Biochemist: What is the starting design, and how does it sit on its target, a DRBM domain-containing protein from Weeksellaceae?

Target: MVADIEQLKQTIQAKGFRVEHYESPMQFNIIVQTKTGDHCFGEIFTGCNVNERIIIKNRACEKLKELIKQN

Starting antibody Fv: VH: EVQLVESGPALVKPTQTLTLTCSFSGFSLSTRPVYISWIRQPPGKALEWLALINLYDDNQYITYSSSLKTRLTISKDTSKSQVVLTMTNMDPVDTATYYCARITFSPRSKTYLIDLWGRGTLVTVSS VL: QPVLTQPPSASGTPGQRVTISCSGSSSNIGETIVSWYQQVPGTAPKLLIYGDSYRQSGVPDRFSGSKSATSASLAISGLQSEDEADYYCAAQDVSTNDYAVFGGGTKLTVL

This is the structural model for those sequences.
């Protein structure tokens, strides 16, 4: 899961797109800048336990995989 | 046009349960994380945050004010473009204007922000 | 009972610079992001500043925000009569998990 995010970030960077990953007690976000614009994936973390944060991150990975396929 | 419209009773008796509806329109639920939040303001007093709920997909992400969470329930029906807040055991100190507000993520600042407020609805709790 | 502390009032004359302070703690301002709202009497709040120092679209550049340690400040330069309003700071609280904790508000009077 965490390793999947880092591999996906590397794949996106290899395609020439900029990727930013922000994580704090308050939020989780990944921003991918492509030629068609910014794509944001993430959620507010305030009030989330560890399992909920894992679910959020897994959803973000699936969206990143879809973005890679489309670009 | 992006809109948030609060509706509900203007008058509630002590001990009753308040139900408020936020009707939203004019923005996408699929391109960025988006939430609806409820905030209240007693007459002449400060703003107080109550709850938030995500609008993205069928999953529910909900957080409540730590001081009021036992009295609050928030839910959504995105097919009706509505978010509903209930607050139990109303008391005269709960008299306030209740606002529906939108929370979005800004890629520029990389933070979440309350970027749009409804007009608010005044709820008076009086015997 | 507001979590963040603001002066209850502030004043200035047209053209002056006014600052409004917002004092919090390590669990809110110190660890999180500050925003500022303007509320003209009888209306809903309007976002001015988010992400500590970013201006919302349509907000004049004479409004600016800053943060240091557990405090934040809103500055209004070139004060104008339409700036007369209530101003609120807000932050998140990582200890209670509250998404927003607000200041008590500052009533700005333009003399």
């Amino acid at each position: 899961m965490v390793a999947d995010i880092e591999q996906l970030k590397q794949t996106i960077q290899a395609k020439g797109f900029r990727v930013e990953h922000y994580e704090s007690p308050m939020q989780f976000n990944i921003i991918v800048q492509t030629k068609t614009g910014d794509h944001c994936f993430g959620e507010i973390f305030t009030g989330c336990n560890v399992n909920e944060r894992i679910i959020i991150k897994n959803r973000a990975c699936e969206k990143l995989k879809e973005l890679i396929k489309q670009n | 046009e992006v809109q948030l419209v609060e509706s509900g009773p203007a008058l509630v008796k002590p001990t009753q349960t308040l139900t408020l509806t936020c009707s939203f329109s004019g923005f996408s639920l699929s391109t960025r994380p988006v939430y609806i939040s409820w905030i209240r303001q007693p007459p002449g007093k400060a703003l107080e945050w109550l709850a938030l709920i995500n609008l993205y997909d069928d999953n529910q992400y909900i957080t409540y004010s730590s001081s009021l969470k036992t009295r609050l329930t928030i839910s959504k029906d995105t097919s009706k473009s509505q978010v509903v807040l209930t607050m139990t055991n109303m008391d005269p100190v709960d008299t306030a204007t209740y606002y529906c507000a939108r929370i979005t993520f800004s890629p520029r600042s990389k933070t979440y922000l309350i970027d749009l407020w409804g007009r608010g609805t005044l709820v008076t709790v009086s015997s | 009972q507001p979590v963040l502390t603001q002066p209850p009032s502030a004043s200035g004359t047209p053209g002056q610079r006014v600052t409004i302070s917002c004092s919090g703690s390590s669990s809110n301002i110190g660890e999180t992001i500050v925003s500022w709202y303007q509320q003209v009497p009888g209306t809903a709040p309007k976002l001015l500043i988010y992400g500590d120092s970013y201006r919302q679209s349509g907000v004049p550049d004479r409004f600016s925000g800053s943060k240091s340690a557990t405090s934040a400040s809103l500055a209004i330069s070139g004060l104008q009569s339409e700036d007369e309003a209530d101003y609120y700071c807000a932050a998140q609280d990582v200890s209670t998990n509250d998404y927003a904790v607000f200041g008590g508000g500052t009533k700005l009077t333009v003399l």

Structural biologist: It lies across the target's strands and adjoining loops. I mark heavy and light chain residues H: and L:, leave target residues unprefixed, and number each chain sequentially. H:Tyr35, H:Tyr61, H:Tyr112 and L:Tyr99 surround Ile44, H:Phe105 covers Ile31, and H:Lys110 pairs with Glu20. All structures and outcomes here are computed, with no affinity measurements behind them.

Biochemist: What comes of H:tyrosine 61 to threonine, L:glutamate 31 to isoleucine and L:aspartate 98 to glutamate?

Structural biologist: H:Tyr61 hydrogen-bonds to the Ile44 and Thr46 backbones, L:Glu31 has no steady partner, and L:Asp98 grazes Thr46. Predicted affinity stays about level, so the start remains the running best. H:Thr61 bonds to Glu43 and L:Ile31 meets Pro25, perhaps offsetting lost salt bridges to Arg59 and Glu20.

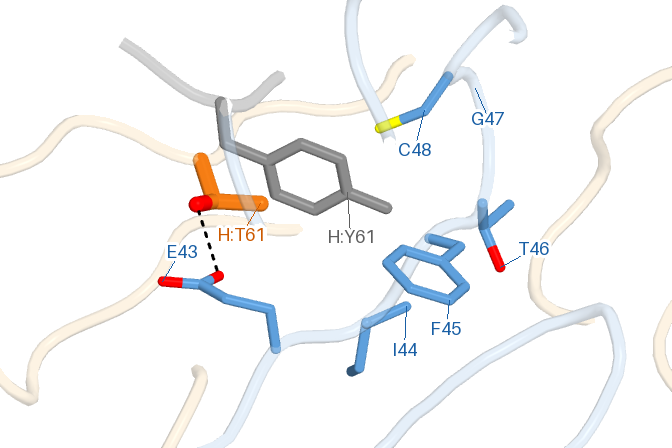
H:tyrosine 61 to threonine near Glu43, Ile44 and Thr46, with the old side chain gray, the new orange and target residues blue. These views use one predicted model apiece and draw its polar contacts as dashes; a bond that most other predictions lack is treated as absent in the text.

Biochemist: And H:arginine 32 to histidine, H:tyrosine 35 to lysine and H:leucine 52 to methionine?

Structural biologist: H:Tyr35 hydrogen-bonds to Glu43 and the Ile44 backbone; H:Arg32 brushes Asp38 and Cys40, and H:Leu52 skims Ile44. Little change in affinity is expected, and nothing is kept. H:Lys35 forms a salt bridge with Glu43 and joins H:Met52 against Ile44, plausibly replacing the tyrosine's contribution.

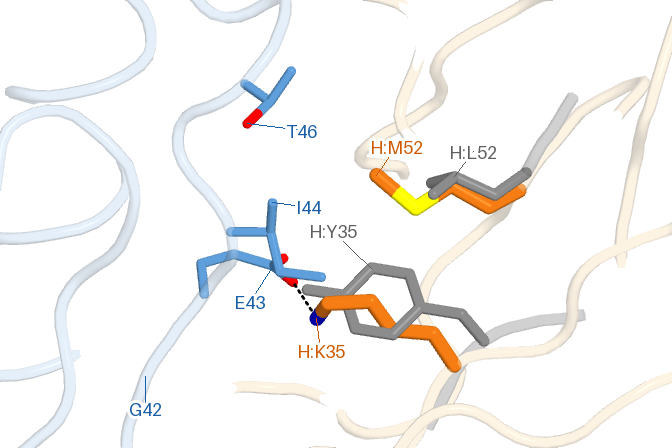
H:tyrosine 35 to lysine and H:leucine 52 to methionine, beside Glu43 and Ile44.

Biochemist: What about H:leucine 113 to glycine?

Structural biologist: This heavy CDR3 leucine makes no lasting target contact. The edit is expected to enhance affinity and joins the running best. Glycine makes none either, so contacts don't explain the gain.

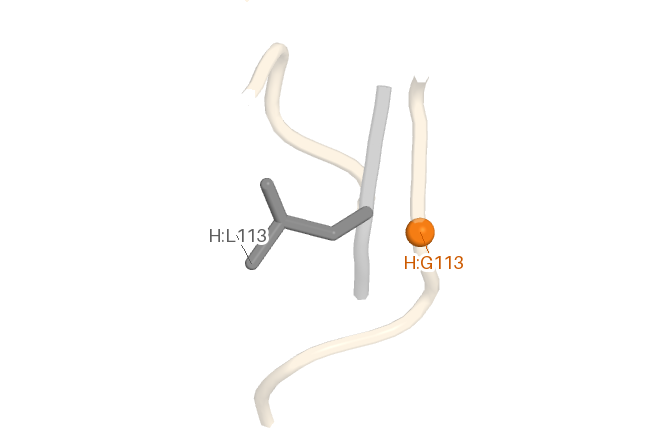
The site of H:leucine 113 to glycine.

Biochemist: And L:asparagine 97 to glycine?

Structural biologist: The asparagine, in light CDR3, rests against Gly47. Replacing it is expected to enhance affinity greatly, and the edit is carried forward. Glycine only brushes Thr46 and Gly47, while H:Tyr56 gains a bond to the Cys40 backbone. Glycine's small size or backbone freedom may let the facing loops settle together.

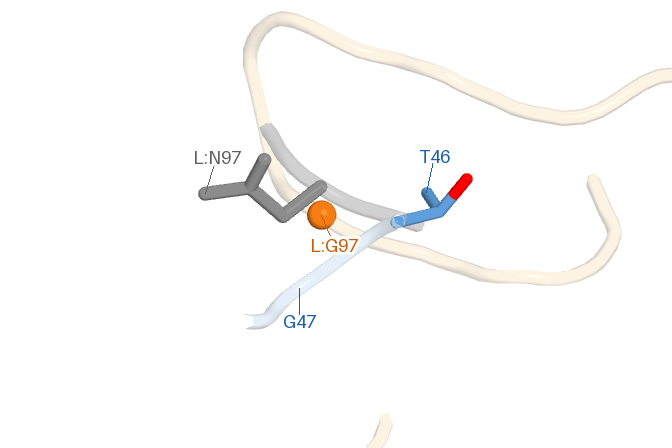
L:asparagine 97 to glycine, beside Thr46 and Gly47.

Biochemist: How about H:tyrosine 61 to histidine, H:threonine 111 to leucine and L:isoleucine 33 to threonine?

Structural biologist: H:Tyr61 now lies against Glu43 and Ile56, H:Thr111 grazes Gln27, and L:Ile33 contacts Met26. Together the edits are expected to enhance affinity, and all are kept. Histidine touches Glu43 and bonds to the Ile44 backbone, the other two make only glancing contacts, and H:Thr63 reaches Gly47. This variant can't apportion the credit.

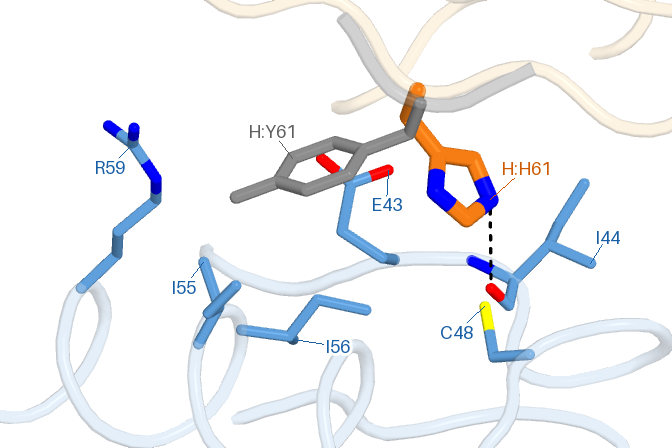
H:tyrosine 61 to histidine, near Glu43, Ile44 and Ile56.

Biochemist: What of H:aspartate 57 to arginine, L:glutamine 92 to asparagine and L:glycine 97 to proline?

Structural biologist: H:Asp57 sits near the similarly charged Glu43, L:Gln92 contacts Met26 and hydrogen-bonds to Thr46, and L:Gly97 skims Thr46 and Gly47. This variant is expected to reduce affinity and is dropped. Arginine finds no steady partner, the shorter asparagine loses Thr46, and proline may constrain the loop; any could contribute.

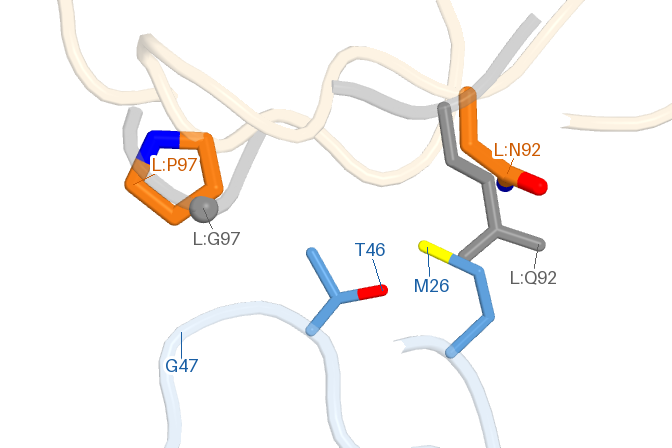
L:glutamine 92 to asparagine and L:glycine 97 to proline, with Met26, Thr46 and Gly47.

Biochemist: And L:glycine 97 to alanine, alone?

Structural biologist: Glycine only lightly touches Thr46 and Gly47. Adding a methyl group is expected to reduce affinity, so glycine stays. Alanine touches them just as lightly, but H:Thr63 loses its packing against Gly47, as does L:Gln92 against Thr46. Even a small side chain here may displace its neighbours.

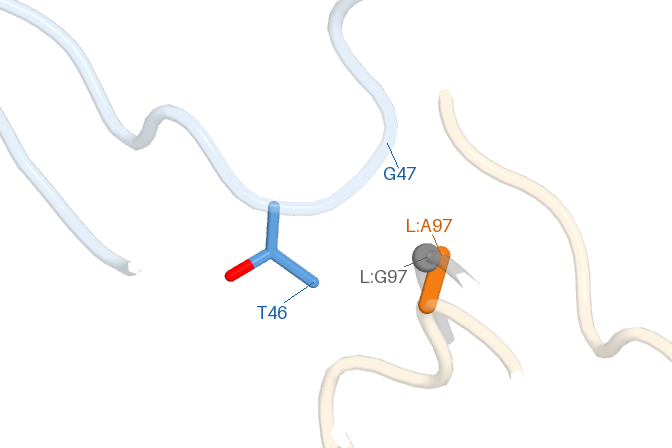
L:glycine 97 to alanine, facing Thr46 and Gly47.

Biochemist: What does H:asparagine 59 to serine do?

Structural biologist: The asparagine, in heavy CDR2, leans on Arg59 in a target helix. Affinity is expected to hold roughly steady, leaving the running best unchanged. Serine keeps that contact, suggesting the amide is dispensable.

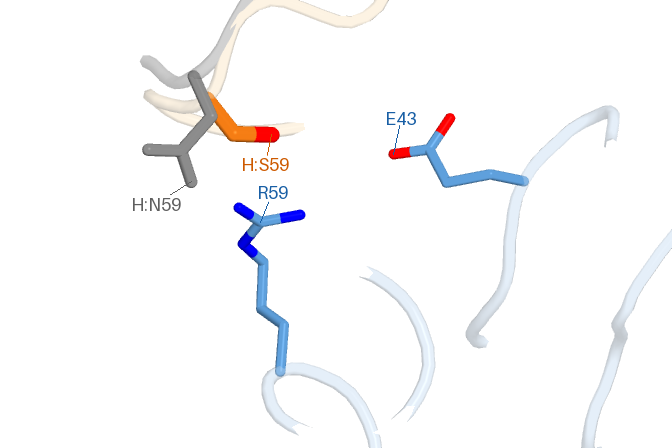
H:asparagine 59 to serine, near Glu43 and Arg59.

Biochemist: And H:arginine 32 to asparagine, H:tyrosine 35 to leucine and H:tyrosine 112 to serine?

Structural biologist: H:Arg32 grazes Cys40, and H:Tyr35 bonds to Glu43 and Ile44. H:Tyr112 spans Gln27, Asn29, Glu43 and Ile44, hydrogen-bonding to Asn29. The combination is expected to reduce affinity sharply and is discarded. No reliable binding arrangement emerges, so I can't describe new contacts. Losing both rings probably hollows out the interface.

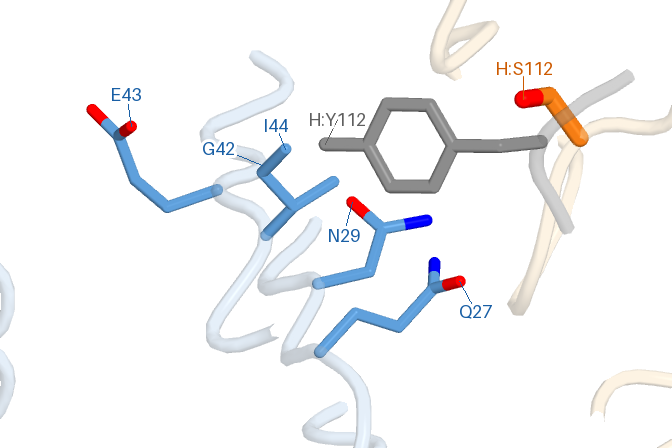
H:tyrosine 112 to serine, with Gln27, Asn29, Glu43 and Ile44.

Biochemist: How about L:aspartate 98 to alanine?

Structural biologist: The aspartate just reaches Thr46. Predicted affinity hardly moves, and the edit isn't adopted. Alanine makes the same marginal contact, so this charge seems to matter little.

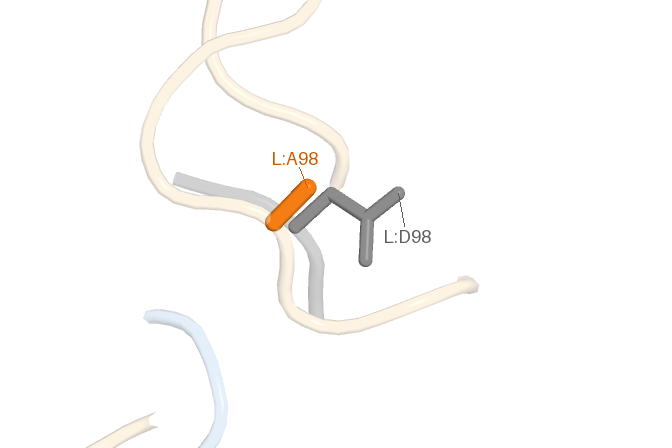
The site of L:aspartate 98 to alanine.

Biochemist: And H:tyrosine 112 to valine?

Structural biologist: That ring bridges the strand carrying Gln27 and Asn29 and the one carrying Glu43 and Ile44. Valine is expected to reduce affinity greatly, so tyrosine stays. The new residue has no stable target contact, and the H:Lys110 salt bridge to Glu20 disappears. Valine is probably too short to span the strands, and it has no hydroxyl for Asn29.

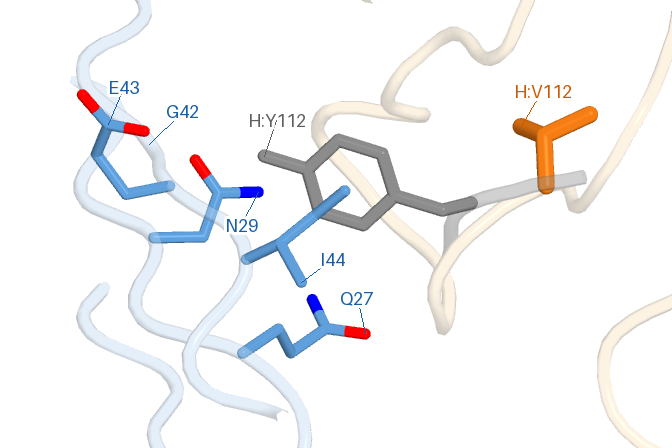
H:tyrosine 112 to valine, opposite Gln27, Asn29, Glu43 and Ile44.

Biochemist: What about the reversal, H:histidine 61 to tyrosine?

Structural biologist: Histidine contacts Glu43 and bonds to the Ile44 backbone. Expected affinity is much the same, and histidine remains. Tyrosine trades that bond for packing against Ile56. Either ring seems to serve, which suggests the earlier gain owes more to H:Leu111, L:Thr33 or both.

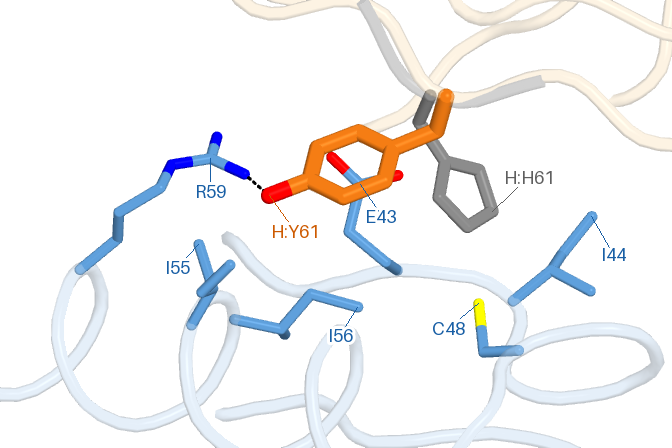
H:histidine 61 to tyrosine, near Glu43, Ile44 and Ile56.

Biochemist: And H:phenylalanine 105 to tyrosine?

Structural biologist: Phenylalanine covers Asn29, Ile31 and Cys40. The added hydroxyl is expected to reduce affinity, and the edit is set aside. Tyrosine keeps those contacts, but H:Lys110 comes away from Tyr22 and Ile31. A longer, more polar ring may disturb packing around this partly hydrophobic patch.

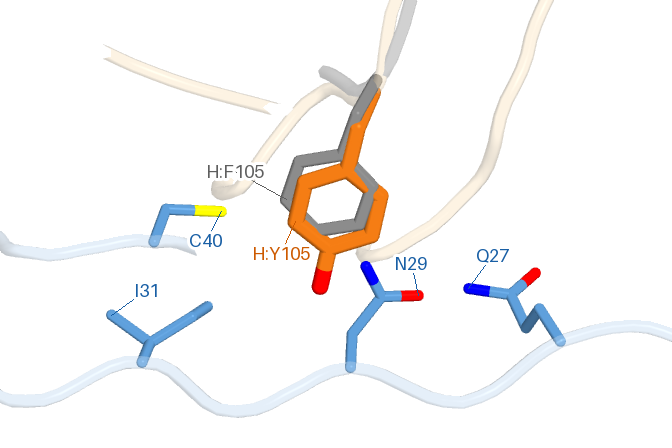
H:phenylalanine 105 to tyrosine, over Asn29, Ile31 and Cys40.

Biochemist: What comes of H:tyrosine 35 to asparagine, H:tyrosine 56 to methionine and H:leucine 111 to alanine?

Structural biologist: Both tyrosines hydrogen-bond to Glu43 and the neighbouring backbone, while the leucine brushes Gln27. This variant is expected to reduce affinity substantially and isn't kept. H:Asn35 merely grazes Ile44, H:Met56 rests on Cys40, and H:Ala111 loses touch. H:Asn54 picks up Glu43, but probably can't replace the tyrosines' bonds along that strand.

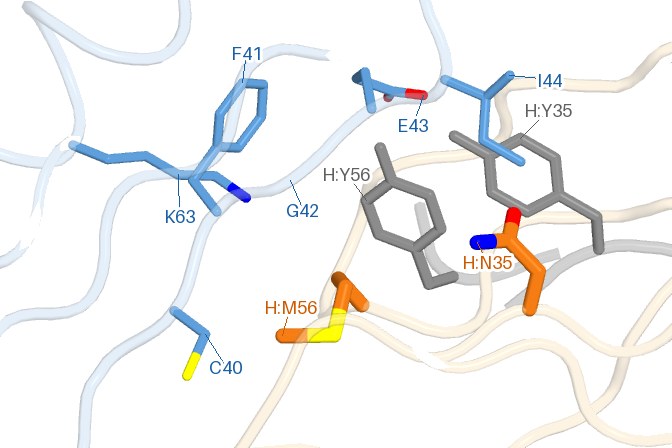
H:tyrosine 56 to methionine and H:tyrosine 35 to asparagine, along Cys40 through Ile44.

Biochemist: And H:proline 33 to methionine, H:aspartate 57 to glutamate and L:glycine 97 to threonine?

Structural biologist: Proline sits on Cys40, aspartate near Glu43, and glycine beside Thr46 and Gly47. These edits are expected to reduce affinity steeply, so the running best stands. Methionine extends to Phe41 and Gly42, glutamate pairs with Lys63, and threonine bonds to Gly47. However, H:Tyr112 leaves Glu43 and L:Gln92 loses its Thr46 bond, so the new contacts may cost more valuable ones.

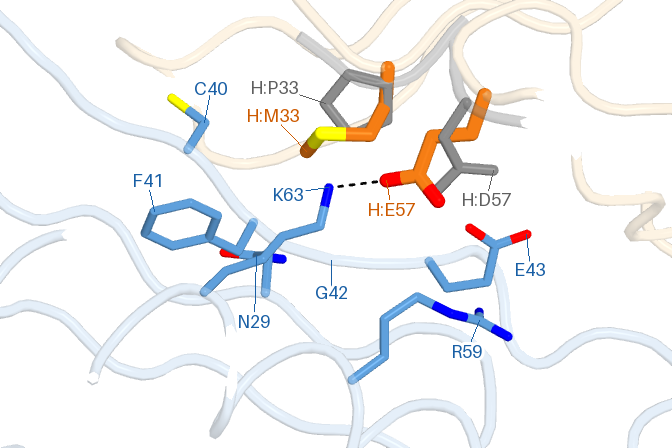
H:proline 33 to methionine and H:aspartate 57 to glutamate, with Cys40, Glu43 and Lys63.

Biochemist: How about H:proline 33 to isoleucine, H:histidine 61 to tyrosine and L:glycine 97 to serine?

Structural biologist: Proline contacts Cys40, histidine meets Glu43 and Ile44, and glycine skims Thr46 and Gly47. The variant is expected to reduce affinity greatly and is rejected. Isoleucine adds Phe41 and Gly42, tyrosine reaches Ile56, and serine's contacts stay faint. Since that tyrosine alone is neutral, I suspect the loss of proline, glycine or both, residues that often set loop shape.

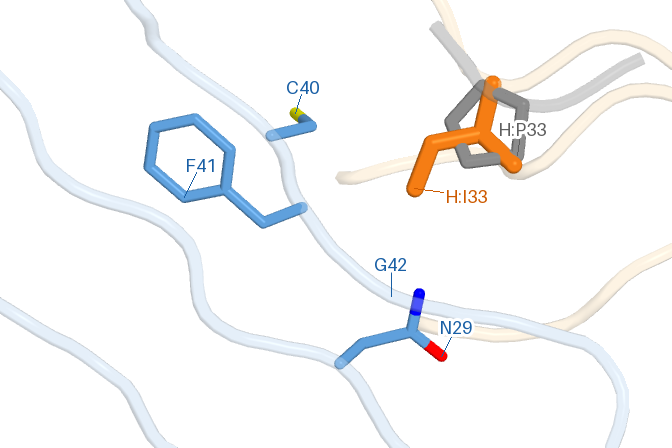
H:proline 33 to isoleucine, beside Cys40, Phe41 and Gly42.

Biochemist: And H:phenylalanine 105 to isoleucine, H:leucine 111 to valine and L:tyrosine 99 to tryptophan?

Structural biologist: Phenylalanine lies over Asn29, Ile31 and Cys40, leucine grazes Gln27, and tyrosine contacts Ile44. Together they give a variant expected to reduce affinity, and none is retained. Valine and tryptophan preserve their predecessors' contacts, but isoleucine misses Ile31, perhaps because it covers less than a flat ring.

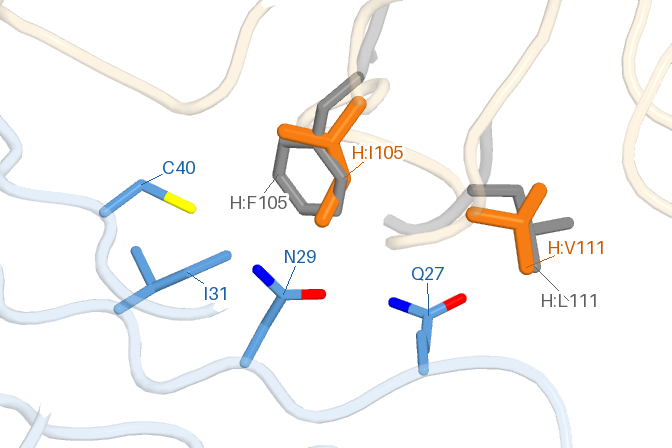
H:phenylalanine 105 to isoleucine and H:leucine 111 to valine, near Gln27, Asn29, Ile31 and Cys40.

Biochemist: Which design is best overall?

Structural biologist: The one carrying H:His61, H:Leu111, H:Gly113, L:Thr33 and L:Gly97. These edits are expected to enhance affinity greatly over the start, although the interface is predicted with only moderate confidence.

Final design: VH: EVQLVESGPALVKPTQTLTLTCSFSGFSLSTRPVYISWIRQPPGKALEWLALINLYDDNQHITYSSSLKTRLTISKDTSKSQVVLTMTNMDPVDTATYYCARITFSPRSKLYGIDLWGRGTLVTVSS VL: QPVLTQPPSASGTPGQRVTISCSGSSSNIGETTVSWYQQVPGTAPKLLIYGDSYRQSGVPDRFSGSKSATSASLAISGLQSEDEADYYCAAQDVSTGDYAVFGGGTKLTVL

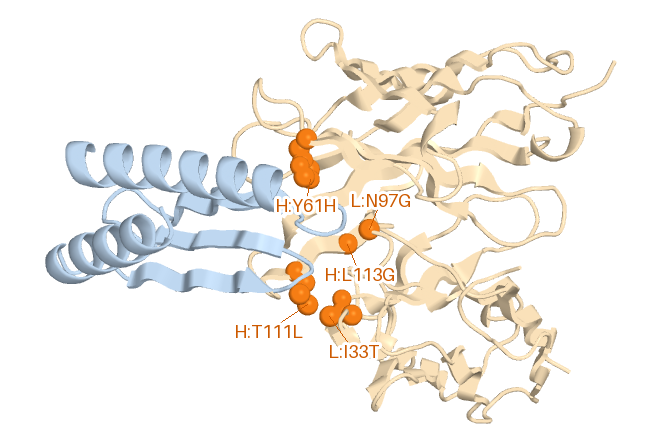
The final complex, with the target pale blue, the binder pale orange and side chains that differ from the start as orange spheres.

Biochemist: So what does this target want from a binder?

Structural biologist: The predictions favor aromatic rings across its strands, with hydrogen bonds along Gly42, Glu43 and Ile44. Single edits support tyrosine at H:112 and phenylalanine at H:105. H:Tyr35 and H:Tyr56 supply polar contacts, though their evidence comes from combined edits, and lysine at H:35 is tolerated in one combination. Around them, H:Lys110 pairs with Glu20, L:Gln92 bonds to Thr46, and L:Tyr99 rests on Ile44.

They also favor glycine at L:97 and H:113, possibly for loop geometry, while H:59, H:61 and L:98 allow some variation. They argue against shrinking the central rings, adding a hydroxyl at H:105, placing a side chain at L:97 or, less certainly, replacing H:Pro33. Extra contacts alone don't ensure higher predicted affinity.